The starting design is a 63-residue minibinder that lays two helices and their connecting loop against a TP901-1 family phage major tail protein from Mobiluncus, possibly just one domain of it. Every structure and binding outcome here is a prediction from modelled interfaces, with nothing measured.

Target sequence: MTRFIRRGITKIFFLKTVADPTKGPTRQEIKAGKDITCWPSEISGFTTSSNSVDVPDLCSKFPKKIPGAMSMDDSSMTMYEDLDSEEIETLFPENEEGYIYFMPKGDKPSSKSGELWKVQVASTSRNYTVDEDPATLVVNFTVTESPVKGLAIPPAE

Starting design: SPSPEEIERYNAFLYTFFDRLEEAFGNGVPLIAYLQDVNRSFDNGEDAEEAADRVIREIRAAQ

In silico complex, binder last:
């Protein structure tokens, strides 16, 4: 199974609890989470919706920011289904709430590259193949609050 | 399995690419949304700054 993060330093976690999202997760909150760095083969969304490009007729004068609540199914992760394990389905049941925490430049304390996305699992879908290759599982997320970006990575303990 | 040297080249590419996006858009840009562009551009042998500048132009054109 090939994952798009396999060669890089980027880290991805699913966190159940973040006491103060505006300050980012603590090291203990990260340790309590699940490292999912190697699970996705593809990530879609987790963007500012093209900074309001989707509403250009009246919003072309607005700041280049995400409008208020981002409560739509606009983000997903594609993962290879492991036929001998239900770990993905166990972590991401429909309606499961939590945070996707990205460290695009790696787990490098004091780096200000952390991204914290509050999500709810909207659905999961399977992409079947016609041969014996493993199917992919797409986990669809609703982003339920504005993401927090530019977060300092917490100190290692 | 990539060599330690290839991993270091990739990480240097990634840092250059993301640093340039941050220079253009500040802390508000969601870097993870462009990781596939990093991977594709690195695999194609593009220069990191040129690849980032192309993506920056694409983002601005879509605004």

On the binder's first helix, Tyr10 and Asn11 meet the target's Arg7 to Ile9 loop, while Tyr15, Phe18, Asp19 and Glu22 gather around target Lys105. Pro30, in the connecting loop, rests on target Thr47, Thr48 and Lys149. The second helix opens with Leu31 and Ile32, whose backbone hydrogen-bonds to target Glu115, and continues toward the target's N-terminal segment. Each variant is compared with its parent, the best design up to that point.

With proline 30 to serine and glutamine 36 to methionine, the binder is predicted to bind far better. Ser30 gives up proline's packing, hydrogen-bonds to target Glu115 and the Phe46 backbone, and touches Trp117. A small hydroxyl plausibly suits these polar partners, which proline cannot donate to. On the second helix, Met36 trades a hydrogen bond to the target's Ile43 backbone for packing on Phe4. The credit cannot be divided, and both substitutions carry forward.

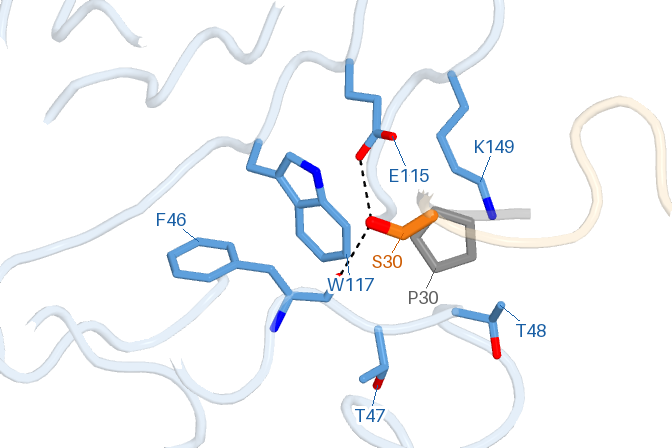
Proline 30 to serine near target Phe46, Glu115 and Trp117, with the old side chain gray, the new one orange and target residues blue. In every panel, a dashed line is a polar contact in that particular model; a bond that most other predictions lack is treated as absent in the text.

With tyrosine 15 to leucine, serine 30 to alanine and asparagine 39 to serine, the binder is expected to bind far less avidly. No reliable pose emerges. In the parent, Tyr15 hydrogen-bonds to target Lys105 and Lys108, Ser30 to Phe46 and Glu115, and Asn39, on the second helix, to the Phe4 backbone. Removing or shortening these polar groups together may cost too much.

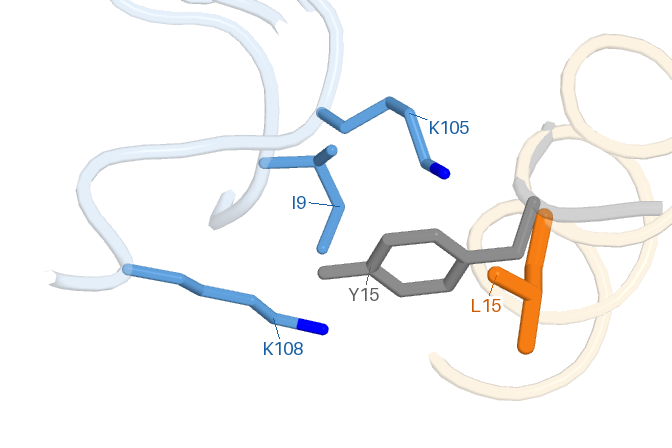
Tyrosine 15 to leucine, overlaid on the parent's pose, near target Ile9, Lys105 and Lys108.

The variant with asparagine 27 to glycine and leucine 35 to asparagine is judged far worse in predicted binding. Its placement is uncertain. The parent's Asn27 lies against target Lys149 and bonds to it through the backbone, while Leu35 packs on Phe4. Glycine could loosen the binder's loop, and asparagine is a poor substitute at a nonpolar contact.

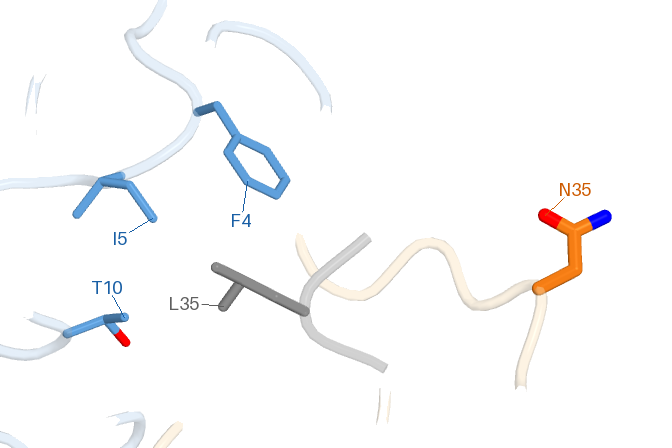
Leucine 35 to asparagine, overlaid on the parent's pose, near target Phe4, Ile5 and Thr10.

For leucine 14 to alanine with phenylalanine 18 to leucine, the computed verdict is destabilizing for binding. Ala14 packs on target Ile9, which leucine only grazed. Leu18 keeps target Lys105 but loses Pro104, and binder Leu31 also slips off Lys105. The smaller side chains probably leave this face of the first helix underfilled.

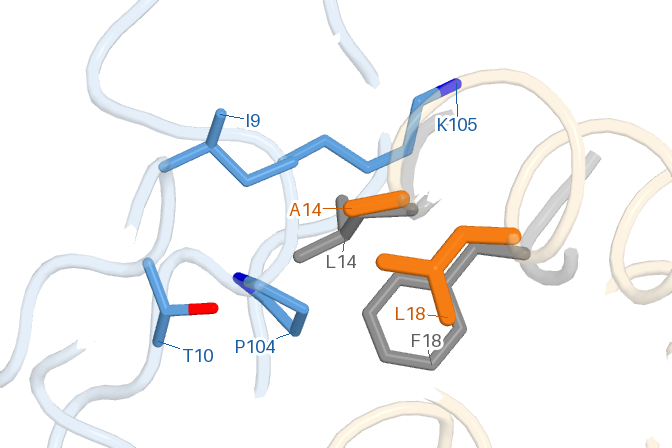
Phenylalanine 18 to leucine and leucine 14 to alanine near target Ile9, Pro104 and Lys105.

With tyrosine 15 to leucine and asparagine 44 to arginine in place, the model predicts better binding. The contacts do not explain why: Leu15 still packs on target Lys105 but sheds tyrosine's hydrogen bonds, and position 44, on the second helix, makes no lasting target contact before or after. Both substitutions enter the parent. Since Leu15 is tolerated here, its earlier companions, Ala30 and Ser39, look the likelier causes of that variant's loss.

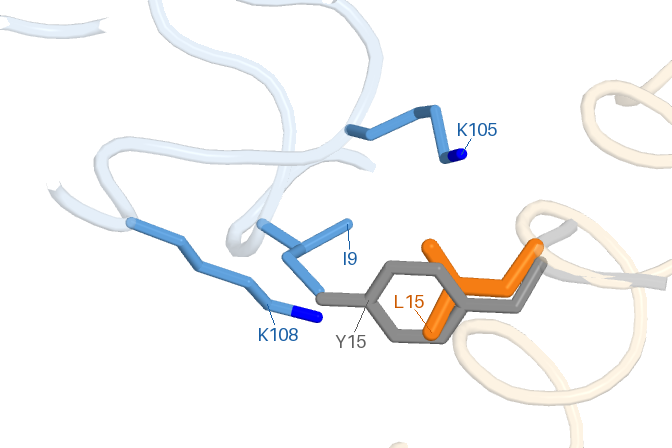
Tyrosine 15 to leucine near target Ile9, Lys105 and Lys108.

Given asparagine 11 to aspartate and asparagine 27 to aspartate, the binder is expected to bind less avidly. Asp11 keeps target Ile9, adding Gly8 and a hydrogen bond to the Ile9 backbone. Asp27 repeats asparagine's contacts with target Lys149 without forming a salt bridge. Binder Ser30 loses its packing on target Trp117, so a shift in the loop may outweigh the local gain.

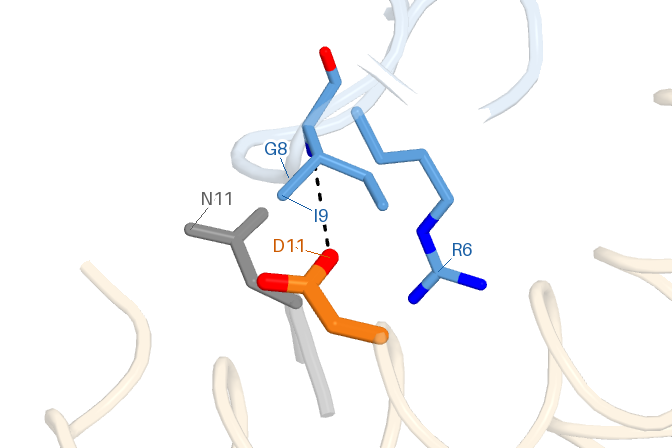
Asparagine 11 to aspartate near target Arg6, Gly8 and Ile9.

Pairing asparagine 11 to aspartate with glycine 28 to serine gives worse predicted binding than the parent. Asp11 makes the same new contacts, while the backbone hydrogen bond at position 28 switches from target Thr48 to Lys149. Binder Ser30 leaves target Trp117, and Met36 leaves Glu42, its partner in this parent. Glycine may permit a turn that serine disturbs, though Asp11 cannot be excluded as the cause.

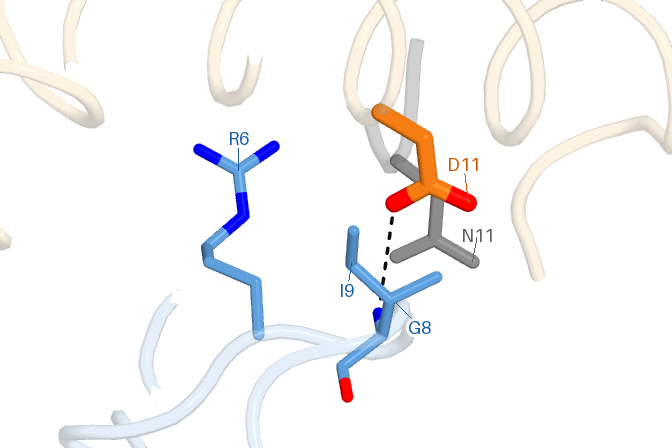
Asparagine 11 to aspartate beside target Arg6, Gly8 and Ile9.

Serine 30 to tyrosine with methionine 36 to tyrosine is modelled as strongly destabilizing for binding. The complex has no dependable pose. Tyrosine retains a hydroxyl, but probably holds it too far out to reach target Phe46 and Glu115 as serine does. A rigid ring at position 36 may also fit against target Glu42 less easily than flexible methionine.

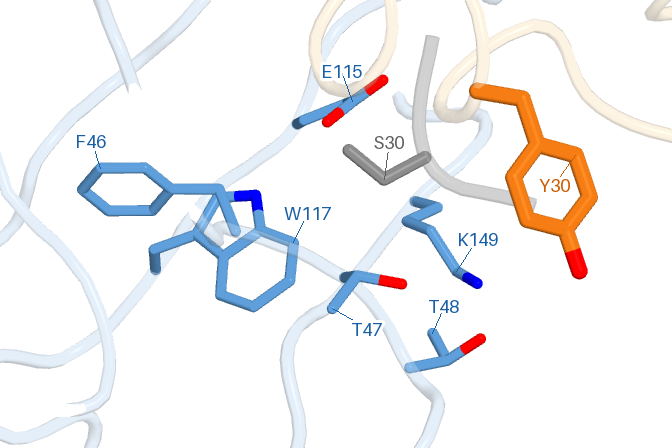
Serine 30 to tyrosine, overlaid on the parent's pose, near target Phe46, Glu115 and Trp117.

With leucine 15 to methionine and asparagine 27 to tyrosine, the prediction is for worse binding. Met15 packs on target Lys105 as leucine did, and Tyr27 keeps Lys149 while reaching Gly150. Binder Asn39 picks up target Arg6, but the Ser30 contact with Trp117 and the Met36 contact with Glu42 disappear. Extra contact at the edge may come at the expense of seating in the middle.

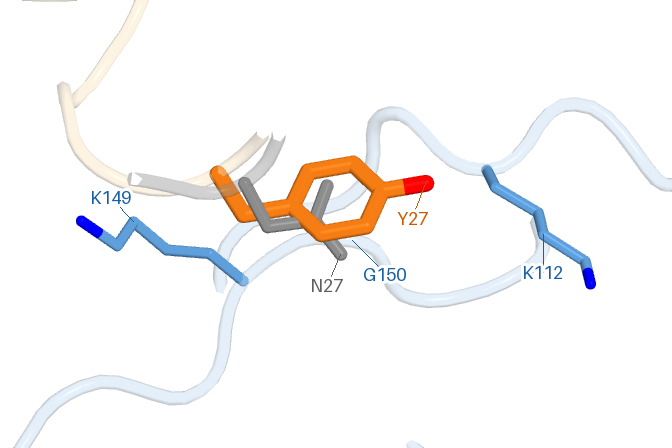
Asparagine 27 to tyrosine near target Lys112, Lys149 and Gly150.

With aspartate 19 to phenylalanine, phenylalanine 42 to isoleucine and aspartate 43 to threonine, the binder is expected to bind far less avidly. The model cannot place it with confidence. In the parent, Asp19 forms a salt bridge with target Lys105, and Asp43, late in the second helix, forms one with Arg6, on which Phe42 also packs. Stripping the acids that face these basic residues is a plausible cause.

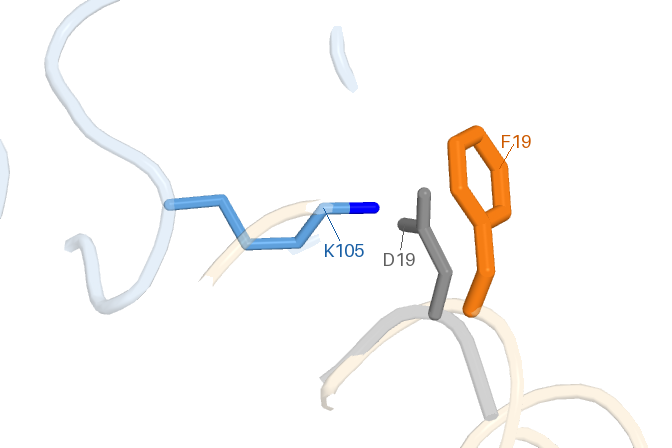
Aspartate 19 to phenylalanine, overlaid on the parent's pose, near target Lys105.

The variant with isoleucine 32 to tyrosine, alanine 33 to glutamine and phenylalanine 42 to tyrosine is judged far worse in computed binding. Tyr32 still packs on target Ile43 and Phe102 but loses the backbone bond to Glu115. Gln33 reaches target Thr47, which alanine only brushed, and Tyr42 leaves Arg6 to graze Arg7. Binder Gly28 and Ser30 lose their bonds to target Thr48 and Phe46, and Leu14 comes off Ile9. Bulk at the start of the second helix may be prying the loop away.

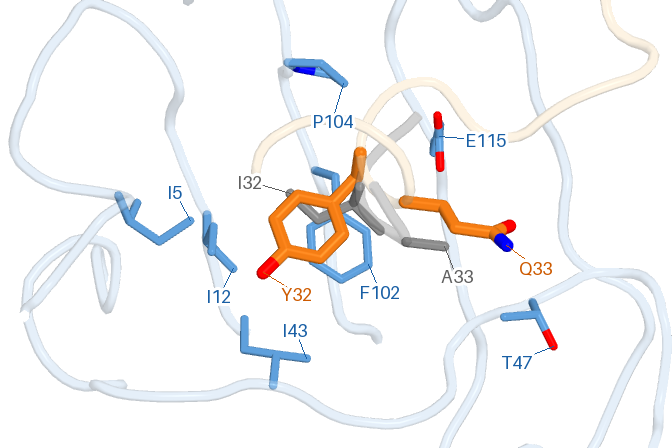
Isoleucine 32 to tyrosine and alanine 33 to glutamine near target Ile43, Thr47, Phe102 and Glu115.

For asparagine 11 to methionine, leucine 15 to glutamine and leucine 35 to isoleucine, the predicted effect on binding is destabilizing. Met11 keeps target Ile9, but Gln15 only skims Lys105 and Lys108, and Ile35 loses this parent's packing on Arg7, scarcely reaching Thr10 and Ile43. Binder Tyr10 and Leu14 gain contacts with target Ile9 and Lys105, apparently too little to replace what the leucines provided.

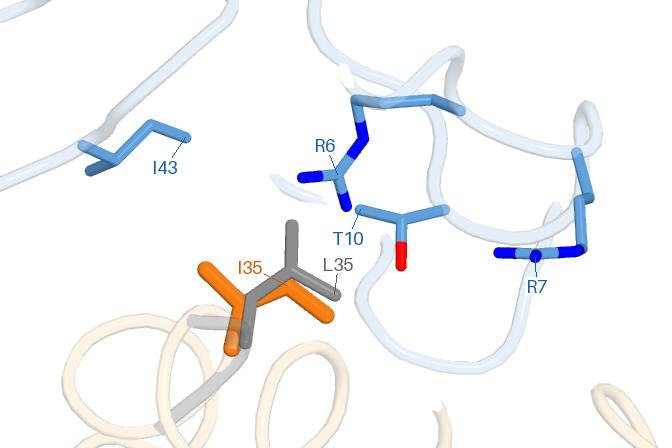
Leucine 35 to isoleucine near target Arg6, Arg7, Thr10 and Ile43.

With aspartate 19 to tyrosine and serine 30 to glutamate in place, the binder is predicted to bind far worse. No convincing pose is found. Tyr19 cannot maintain the salt bridge with target Lys105, and Glu30 would bring a longer, negative side chain up to target Glu115, where serine donates a hydrogen bond. Either could account for the loss.

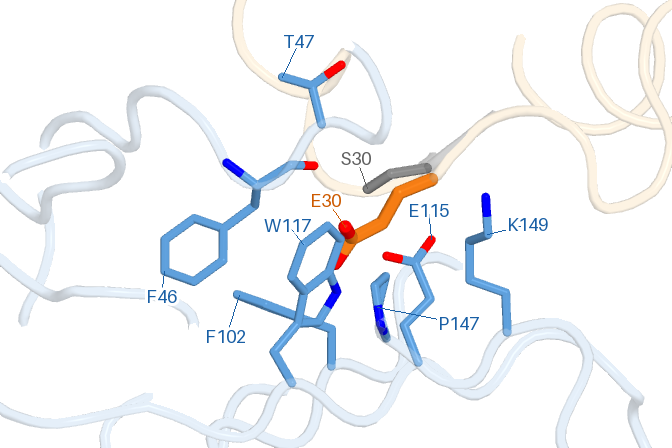
Serine 30 to glutamate, overlaid on the parent's pose, near target Phe46, Glu115 and Trp117.

With asparagine 11 to aspartate, phenylalanine 18 to tyrosine and asparagine 39 to isoleucine, the binder is predicted to bind more avidly. Asp11 again adds target Gly8 and the Ile9 backbone bond, and Tyr18 preserves the ring's packing on Pro104 and Lys105. Ile39 makes a nonpolar contact with target Ile5, where asparagine only brushed Arg3 and Arg7. Asp11 has also appeared in variants predicted to be weaker, so the gain may depend on its companions. All three carry forward.

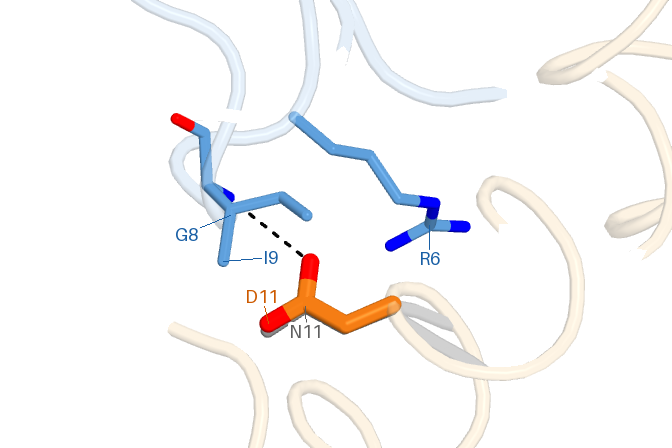
Asparagine 11 to aspartate alongside target Arg6, Gly8 and Ile9.

Against this parent, aspartate 19 to serine, asparagine 27 to glutamine and isoleucine 32 to leucine give worse predicted binding. Gln27 keeps the backbone bond to target Lys149. Leu32 stays on target Phe46 and Phe102 and bonded to Glu115, but exchanges Pro104 for Ile43 and Trp117. Ser19 loses the salt bridge with target Lys105, and binder Tyr18 and Leu31 also lose that lysine. This probably outweighs new contacts from binder Val29 and Leu35 to target Lys149 and Phe102.

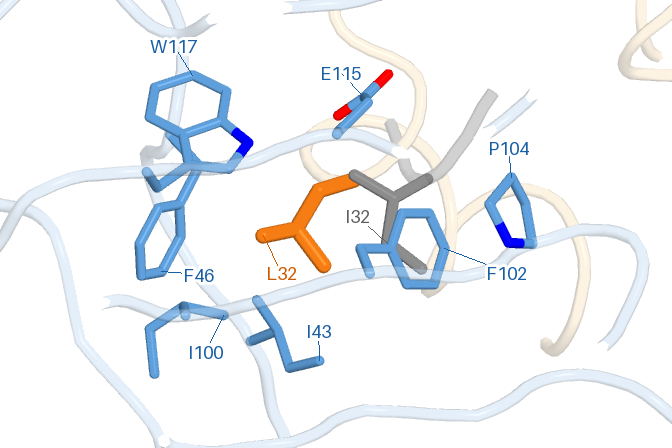
Isoleucine 32 to leucine near target Ile43, Phe46, Phe102, Pro104 and Trp117.

Alanine 33 to glycine with phenylalanine 42 to tyrosine is computed to be about neutral for binding. Gly33 gives up most of alanine's packing on target Thr47, while Tyr42 packs on Arg6, where phenylalanine has no steady contact in this parent. The effects may be small or may cancel, and neither substitution is kept. Tolerance of Tyr42 suggests that the earlier loss with it came from Tyr32 or Gln33.

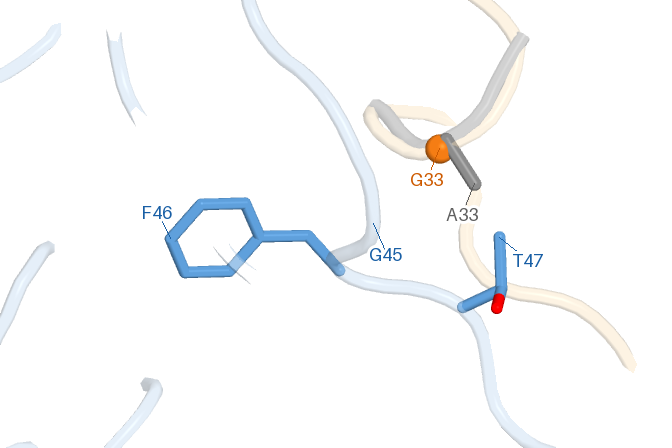
Alanine 33 to glycine near target Gly45, Phe46 and Thr47.

With isoleucine 32 to threonine and alanine 33 to methionine, the modelled binding is far worse. Thr32 keeps target Phe102 and adds a side-chain hydrogen bond to Glu115, but loses Phe46 and Pro104. Met33 stays on target Thr47. Binder Asn27, Ser30 and Met36 lose their holds on target Lys149, Phe46 and Glu42. An underfilled hydrophobic site, crowding next door, or both may unseat the loop.

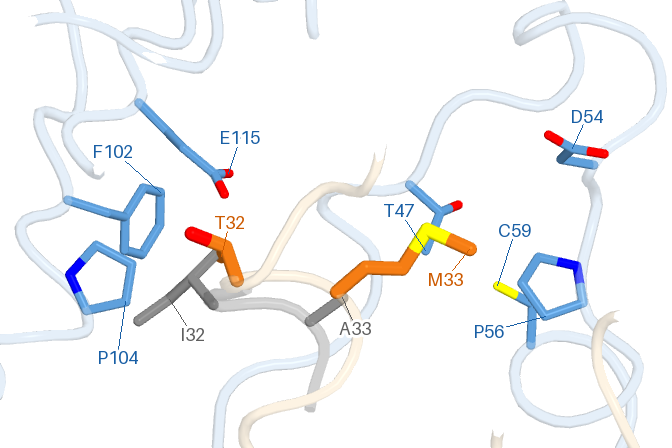
Isoleucine 32 to threonine and alanine 33 to methionine near target Thr47, Phe102, Pro104 and Glu115.

The best design overall carries Asp11, Leu15, Tyr18, Ser30, Met36, Ile39 and Arg44. Its modelled interface is confident, and it is predicted to bind far better than the start.

Final design: SPSPEEIERYDAFLLTFYDRLEEAFGNGVSLIAYLMDVIRSFDRGEDAEEAADRVIREIRAAQ

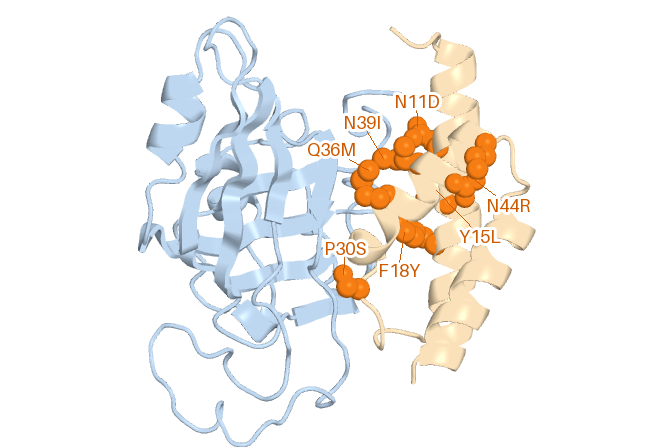
The final complex, with the target pale blue, the binder pale orange and side chains that differ from the start as orange spheres.

No substitution was tested alone, so what this target wants is inferred from combinations. At the centre, the predictions favor a small hydrogen-bond donor, serine, at binder position 30, facing target Glu115 and the Phe46 backbone. They favor isoleucine at 32 against target Phe46, Phe102 and Pro104, with the backbone at 31 and 32 bonded to Glu115, and a small residue at 33. Around target Lys105 they favor leucine at 15, an aromatic ring at 18 and aspartate at 19, alongside the untested Glu22. Along the second helix they favor nonpolar Leu35, Met36 and Ile39, with 35 and 39 on target Ile5. Asp11 and Arg44 belong to the best combination, though their own contributions are unclear.

The predictions disfavor large or acidic residues at 30, bulky or polar ones at 32, long ones at 33, and removal of the charge at 19. Every variant altering Asn27 or Gly28 also fares worse, and added peripheral contacts bring no predicted benefit when the loop loses its seat.